Q: What is the target?

A: It is RimP from Clostridium, a factor that helps bacterial ribosomes mature.

Q: The binder is an 82-residue minibinder. Where does it sit, given these sequences?

Target: MRNNGLIEKLNKLALPIVEGSGFELYYLEYVKEAGENIFRVYIDSDKGITLDNCVKVSKAISDVLDVEDPISEEYNLEVSSPGVFRILYTEEHLSRYIDSPVLVNLNALINGKKKYEGVLKSFDQENLVLSIENNEVILPRSKVSAVSLNPSL

Starting binder: QRIGYAPGLNQLANIWKQFMGEEDIEELLKVAKEYRKKNLTKQKIFEIVSELEKEIPKLSKEEVKEKLKEILEEIKEIIKNV

Computed backbone of the complex, before any changes:
């Protein structure tokens, strides 16, 4: 509830700015961390993201936010890369990173573990399928709290 | 009131959660908050985290944990020198 209508509005405002700057809008969120409201925008590129890229997109987004003023409280705007250990937030992200090494964090124990490291092989609405040491491991998505790339695997 | 230049801090938090779990995450978040308040979004943190990301595949999990603790102390030192 807190974020649904606001997140849609923020996506509509940010998407053309990020894409017009030459980058992908990877994800955005509006969260509270350590007592501060943060509007976080993740941008990506096949060439990688530099600090200068983040600064330029941040200024462009900030200019639009000054005009549209969609957030009625104090907040921090953060534009950054999702990084090498990026969270896979969406099914589009999961599809993109099939056959990539991932870390899966669980919100409940499965076989005594809350973390699984493996290669993401497939997914559907109910399950993630990992390959771990050439064995198939099926994890119910209802127990998954996050999936992240794990290139150190 | 917008401080829009913290590339690197969120990636650090993600790496921290991956290797340290919830251990001392509140301390990391407090340091990040202080960093944002001092408007220290310059290149230094981005460079530190970018280098860490390149090094992680060459390190054991325990070596990564030690590096993360060192980076946290380095960020505290950067904050102190503003």
């Amino acid at each position: 509830m807190r974020n649904n209508g606001l997140i849609e509005k923020l996506n509509k405002l940010a998407l053309p700015i990020v894409e017009g700057s030459g980058f992908e809008l990877y994800y955005l969120e509006y969260v509270k961390e350590a007592g501060e409201n943060i509007f976080r925008v993740y941008i990506d590129s096949d060439k990688g993201i530099t600090l200068d890229n983040c600064v330029k997109v941040s200024k462009a987004i900030s200019d639009v936010l000054d005009v549209e003023d969609p957030i009625s409280e104090e907040y921090n705007l953060e534009v950054s890369s999702p990084g090498v250990f990026r969270i896979l937030y969406t099914e589009e992200h999961l599809s993109r990173y099939i056959d990539s090494p991932v870390l899966v964090n669980l919100n409940a124990l499965i076989n005594g573990k809350k973390k699984y490291e493996g290669v993401l092989k497939s997914f559907d609405q109910e399950n993630l399928v990992l390959s771990i040491e050439n064995n198939e491991v099926i994890l119910p998505r209802s127990k998954v709290s996050a999936v992240s790339l794990n290139p150190s695997l | 009131q917008r401080i829009g230049y913290a590339p690197g801090l969120n990636q650090l938090a993600n790496i921290w959660k991956q290797f340290m779990g919830e251990e001392d995450i509140e301390e990391l978040l407090k340091v990040a908050k202080e960093y944002r308040k001092k408007n220290l979004t310059k290149q230094k943190i981005f460079e530190i985290v970018s280098e860490l990301e390149k090094e992680i595949p060459k390190l054991s999990k325990e070596e990564v944990k030690e590096k993360l603790k060192e980076i946290l102390e380095e960020i505290k030192e950067i904050i102190k020198n503003v």

A: It spans a target helix carrying Leu51, strands carrying Arg40 and Glu78, and a loop carrying Val84 and Phe85. The structures and binding effects that follow are a model's predictions, plausible perhaps, but not measurements.

Q: How do K42E and F46E together alter the way the binder recognises the target?

A: Predicted recognition worsens, so the starting design stays. Both sit in binder helix 3, where Lys42 grazes the target's Leu51 and Phe46 rests against Thr50 and Leu51. The edited binder cannot be placed reliably, though carboxylates presumably suit a leucine surface poorly.

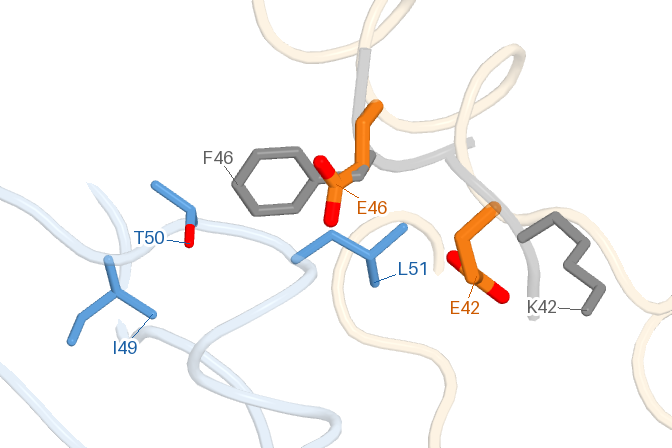
F46E and K42E near the target's Thr50 and Leu51, with old side chains gray, new ones orange and target residues blue. These views use one predicted model apiece and draw its polar contacts as dashes; the text goes by what most predictions agree on, which may be fewer bonds.

Q: What's the likely effect of K33A with Q43E?

A: Likely a gain in binding, making this the best design so far. In helix 2, Ala33 gives up the lysine's hydrogen bond to the backbone of target Ala34, while Glu43 in helix 3 touches Leu51 as the glutamine does. The binder's Gln1 gains hydrogen bonds to Asp66 and Tyr75, which may help, but neither edit can be credited alone.

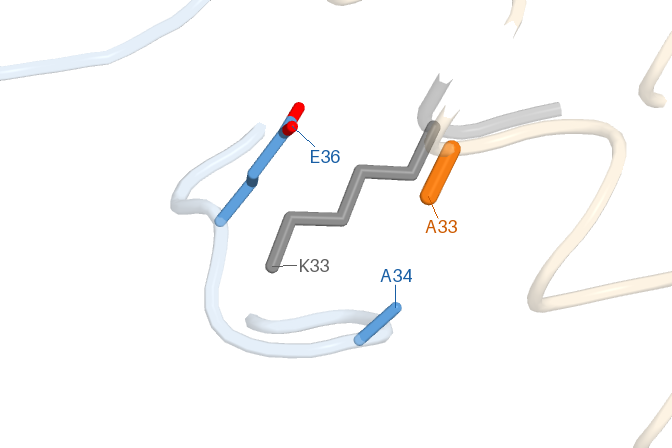
K33A beside the target's Ala34 and Glu36.

Q: Is this binder improved by Q11M and E43D?

A: It appears not; predicted binding hardly changes, and neither edit is kept. Met11 in helix 1 meets the target's Ser81 and Gly83 just as glutamine does, and the shorter Asp43 still reaches Leu51. Both positions seem to have some latitude.

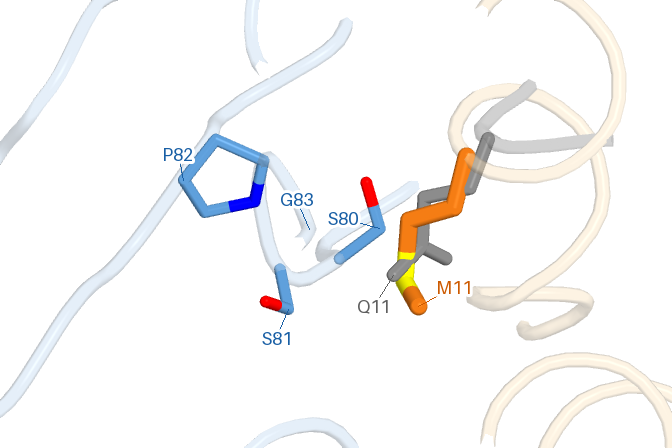
Q11M beside the target's Ser80 to Gly83.

Q: How do R2E and E53H alter recognition?

A: It is predicted to worsen greatly, and both are dropped. Arg2, in the binder's N-terminal loop, hydrogen-bonds to the target's Tyr75 and Asn76. Glu53, in helix 3, bonds to the backbone of Val84 and lies against Val84 and Phe85. The edited design has no dependable placement, and either change could be responsible.

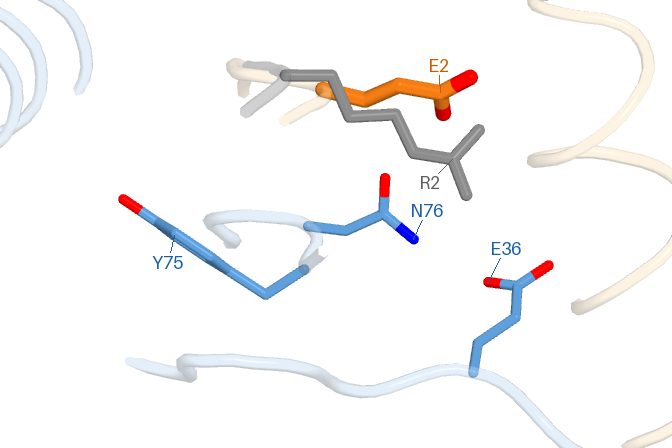
R2E near the target's Glu36, Tyr75 and Asn76.

Q: What's the likely effect of E43K with F46Q?

A: Likely a loss in binding, so neither stays. Lys43 only skims the target's Leu51, and Gln46 fails to hold the ring's contacts with Thr50 and Leu51. Leaving that leucine less covered is a plausible cause.

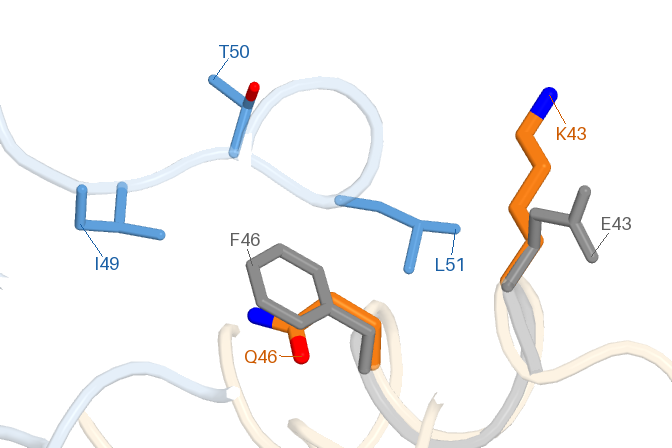
F46Q and E43K near the target's Ile49, Thr50 and Leu51.

Q: Is the binder improved by F46A and E53F?

A: It appears not; predicted binding falls sharply, and the pair is discarded. The binding arrangement becomes uncertain, but alanine lacks the ring that covers the target's Leu51, and a phenylalanine side chain cannot hydrogen-bond to Val84's backbone.

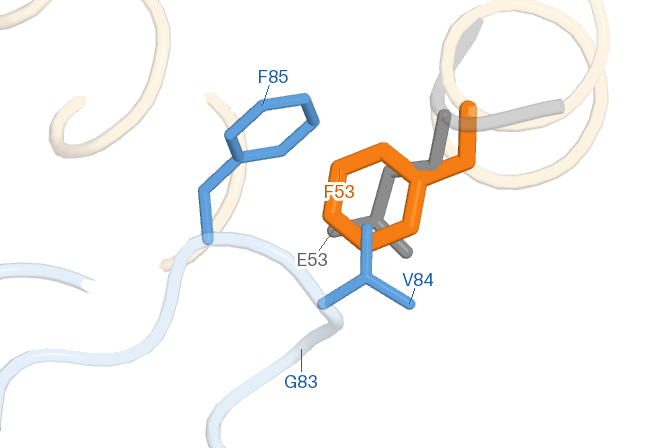
E53F, laid onto the earlier design's pose, beside the target's Val84 and Phe85.

Q: How does N14W alter recognition?

A: Predicted recognition worsens, so Asn14 stays. This helix 1 residue just brushes the target's Ile87. Tryptophan might be too bulky there, but with no trustworthy placement, the contacts cannot say.

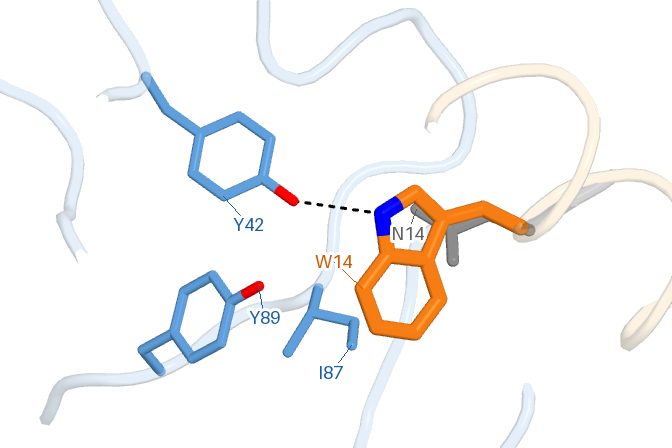
N14W near the target's Tyr42, Ile87 and Tyr89.

Q: What's the likely effect of N10A?

A: Likely a gain in binding, and this becomes the best design so far. Asn10 in helix 1 touches the target's Arg40, whereas Ala10 nestles against both Arg40 and Tyr42. A small, helix-favoring side chain probably fits this face more snugly. Elsewhere, the binder's Arg2 picks up Leu77 and its Lys37 picks up Glu36.

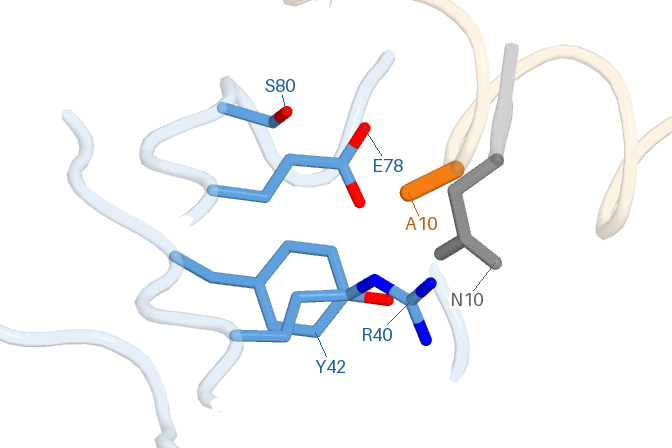
N10A among the target's Arg40, Tyr42, Glu78 and Ser80.

Q: Is the binder improved by E43R and F46E?

A: It appears not; predicted binding worsens, and both are set aside. Arg43 still meets the target's Leu51, but Glu46 finds no lasting partner in place of Thr50 and Leu51. That suggests the missing ring is the larger problem.

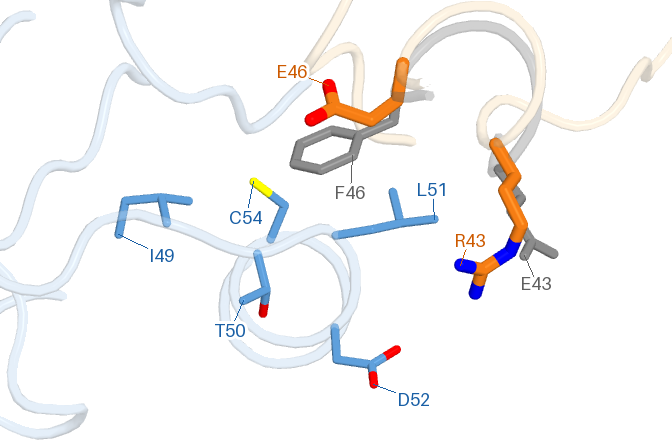
F46E and E43R near the target's Thr50, Leu51 and Asp52.

Q: How do Q1R and K37R alter recognition?

A: Predicted recognition is essentially unchanged, so neither is adopted. At the binder's N-terminus, Arg1 trades a backbone hydrogen bond with the target's Tyr75 for a salt bridge to Asp69. Arg37 in helix 2 turns a simple contact with Glu36 into a salt bridge. Such pairs may barely repay the cost of displacing water.

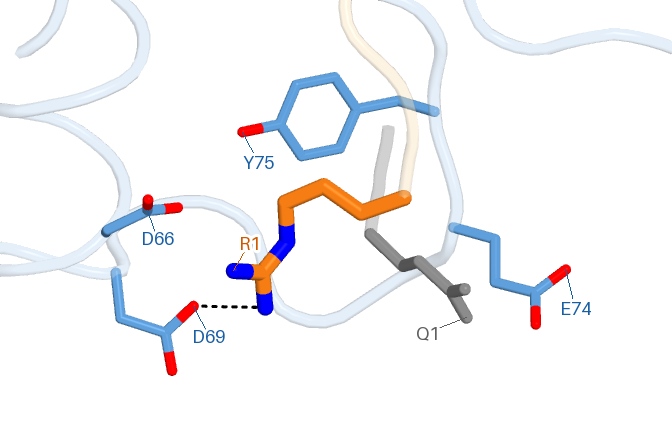
Q1R near the target's Asp66, Asp69 and Tyr75.

Q: What's the likely effect of K37E with E53I?

A: Likely a large loss in binding, and neither is kept. Glu37 loses the target's Glu36, as like charges might. Ile53 still touches Val84 but gives up both the bond to its backbone and the contact with Phe85, so hydrophobic contact seems a poor substitute here.

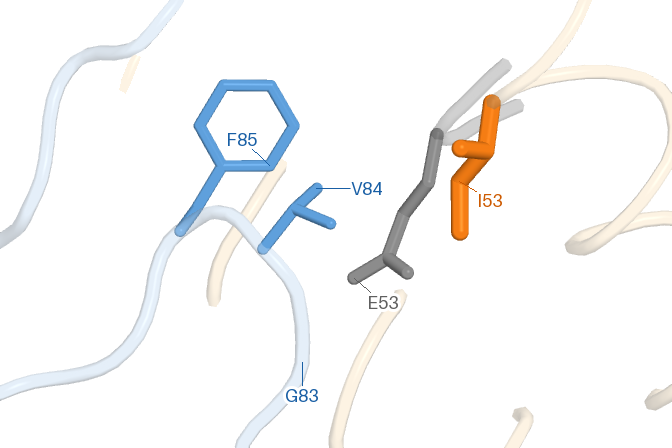
E53I beside the target's Gly83, Val84 and Phe85.

Q: Is the binder improved by Q18E and K30E?

A: It appears not; predicted binding worsens, so the pair is dropped. Glu18 in helix 1 keeps the target's Phe85 and Leu103 and gains a hydrogen bond to Ser148, but loses those to Lys115 and the backbone of Leu149. Position 30 in helix 2 grazes Ala34 either way. A charge may be unwelcome beside Phe85 and Leu103.

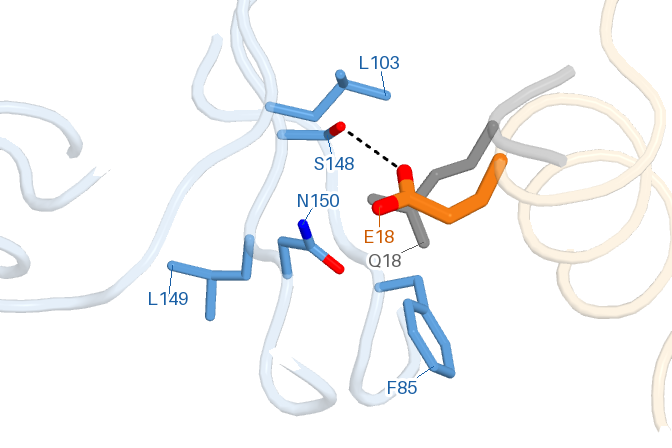
Q18E among the target's Phe85, Leu103, Ser148 and Leu149.

Q: How do R36N and K37R alter recognition?

A: Predicted recognition improves, giving a new best design so far. The binder's Arg36, in helix 2, forms a salt bridge with the target's Glu78 but also sits near the positive Arg40. Asn36 does neither, while Arg37 pairs with Glu36 and the binder's Ile3 gains a backbone hydrogen bond to Leu77. Since K37R brings no gain alongside Q1R, relief of repulsion is a plausible explanation, though not an isolated one.

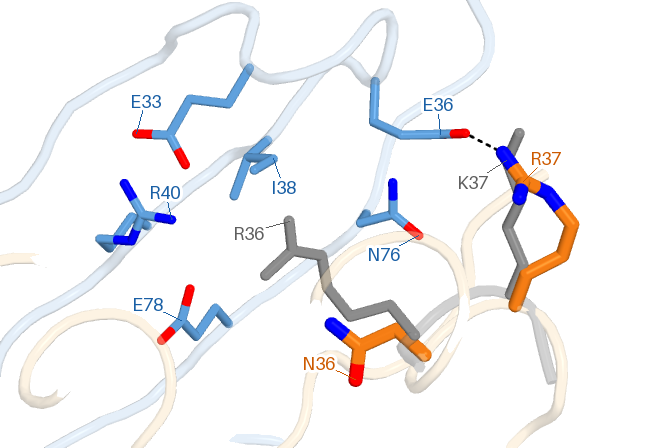
R36N and K37R near the target's Glu36, Arg40 and Glu78.

Q: What's the likely effect of I3N, F19Y and L29Q?

A: Likely a loss in binding, so the set is not kept. Asn3 preserves the loop's backbone bond to the target's Leu77, Tyr19 in helix 1 only brushes Phe85, Lys115 and Ser152, and Gln29 in helix 2 still meets Glu33. The binder's Gln18 slips off Phe85, but the contacts single out no culprit.

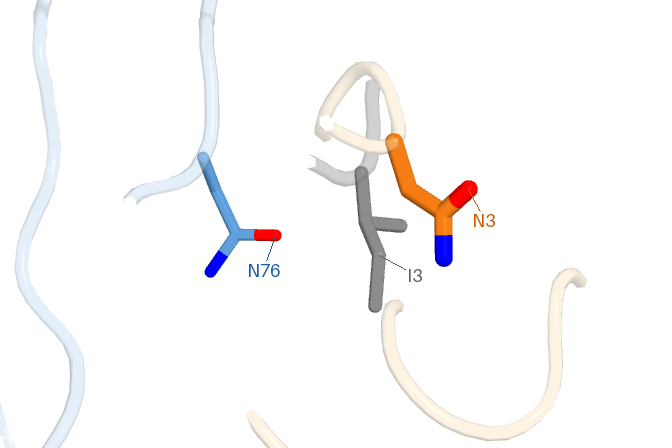
I3N beside the target's Asn76.

Q: Is the binder improved by A10N, A33K and E43Q?

A: It appears not; predicted binding drops steeply, and the best design so far stands. These edits restore starting residues, and the resulting complex is too uncertain to read. Losing Ala10's fit against the target's Arg40 and Tyr42 probably contributes, given the gain predicted for N10A alone.

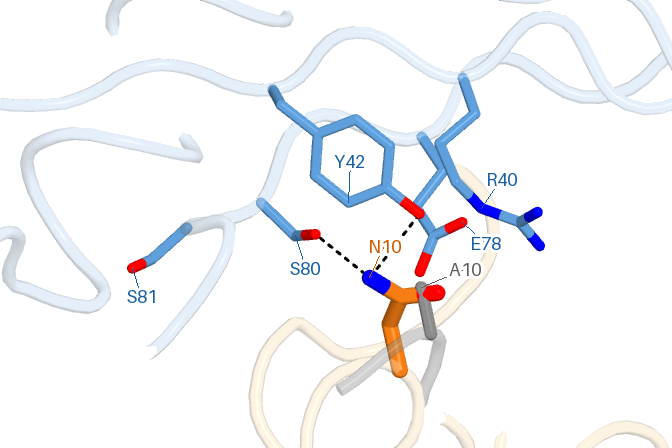
A10N among the target's Arg40, Tyr42 and Glu78.

Q: How does E53H alone alter recognition?

A: It is predicted to worsen greatly, so Glu53 stays. Histidine still lies against the target's Val84 and Phe85, but the hydrogen bond to Val84's backbone disappears, as does the distant bond between the binder's Ile3 and Leu77. The carboxylate probably anchors the binder by accepting a bond from the backbone NH, consistent with the losses in the Phe53 and Ile53 designs.

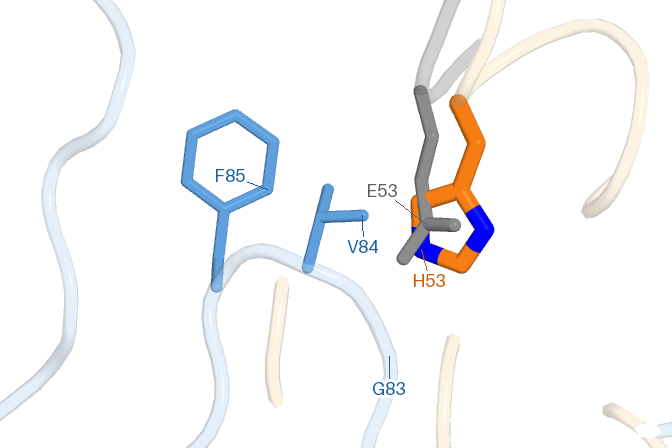
E53H beside the target's Gly83, Val84 and Phe85.

Q: What's the likely effect of F46Q alone?

A: Likely a large loss in binding, so Phe46 stays. Glutamine lets go of the target's Thr50 and Leu51, and the binder's N-terminal loop loses contacts with Ser62, Leu77 and Ile38. New hydrogen bonds from the binder's Gln18 and Asn36 do not compensate. The ring's broad nonpolar face seems to steady the whole interface.

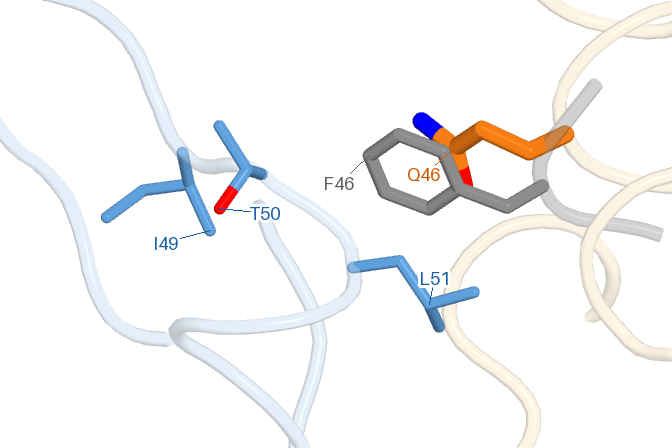
F46Q near the target's Ile49, Thr50 and Leu51.

Q: Is the binder improved by Q18S, N36R and K65R?

A: It appears not; predicted binding worsens, and none is kept. Ser18 seems too short to retain glutamine's hold on the target's Phe85 and Leu103. Arg36 regains Glu78, along with its uneasy closeness to Arg40, and the Ile3 bond to Leu77 goes. Position 65 in helix 4 makes no lasting contact either way.

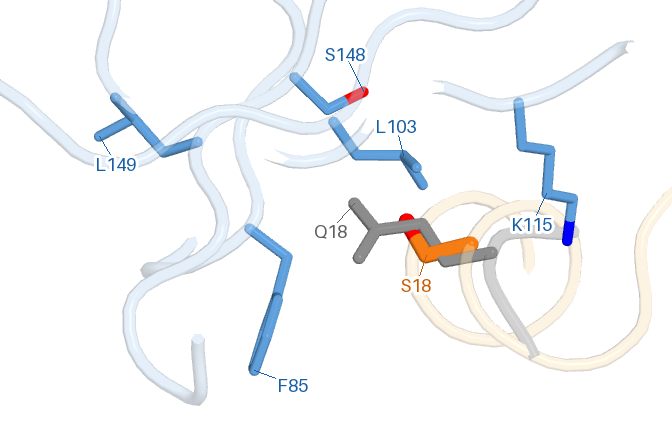
Q18S near the target's Phe85, Leu103 and Lys115.

Q: How do G4V, L29Q and K30E alter recognition?

A: Predicted recognition improves, and all are carried forward. Val4 lightly touches the target's Ser58 as well as Leu77, Gln29 keeps Glu33, Glu30 settles against Ala34, and the binder's Ile3 gains contact with Asn76. Valine may stiffen the N-terminal loop into a strand-like shape. L29Q and K30E also appear in designs that fare worse, which hints at G4V without establishing it.

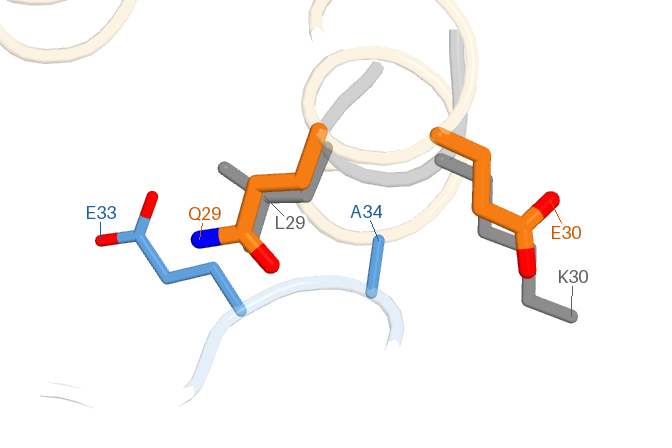
L29Q and K30E beside the target's Glu33 and Ala34.

Q: Which design comes out best overall?

A: That last one, carrying G4V, N10A, L29Q, K30E, K33A, R36N, K37R and Q43E. It is predicted to bind far better than the start, with a confidently modelled interface.

Final binder: QRIVYAPGLAQLANIWKQFMGEEDIEELQEVAAEYNRKNLTKEKIFEIVSELEKEIPKLSKEEVKEKLKEILEEIKEIIKNV

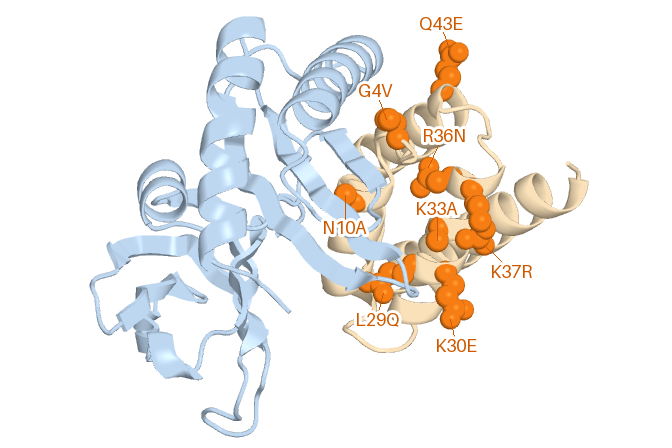
The whole final complex, with the target pale blue, the binder pale orange and side chains that differ from the start as orange spheres.

Q: What does this target want from a binder?

A: Most clearly, the predictions favor a large nonpolar ring at binder position 46, covering the target's Thr50 and Leu51, and glutamate at 53, hydrogen-bonding to Val84's backbone. They also favor a small alanine at 10 against Arg40 and Tyr42.

With less certainty, because those edits come in groups, they favor glutamine at 18 near Leu103, a neutral residue at 36 and arginine at 37 facing Glu36. The better models also pair the N-terminal loop's backbone with the target's Leu77, with binder Arg2 reaching toward Ser62, Asp66 and Tyr75. Positions 11 and 43 appear to allow some variation.

The predictions argue against small or polar replacements for Phe46, replacements for Glu53 that forfeit its hydrogen bond, tryptophan at 14, and probably a positive charge next to the target's Arg40, even one that buys a salt bridge.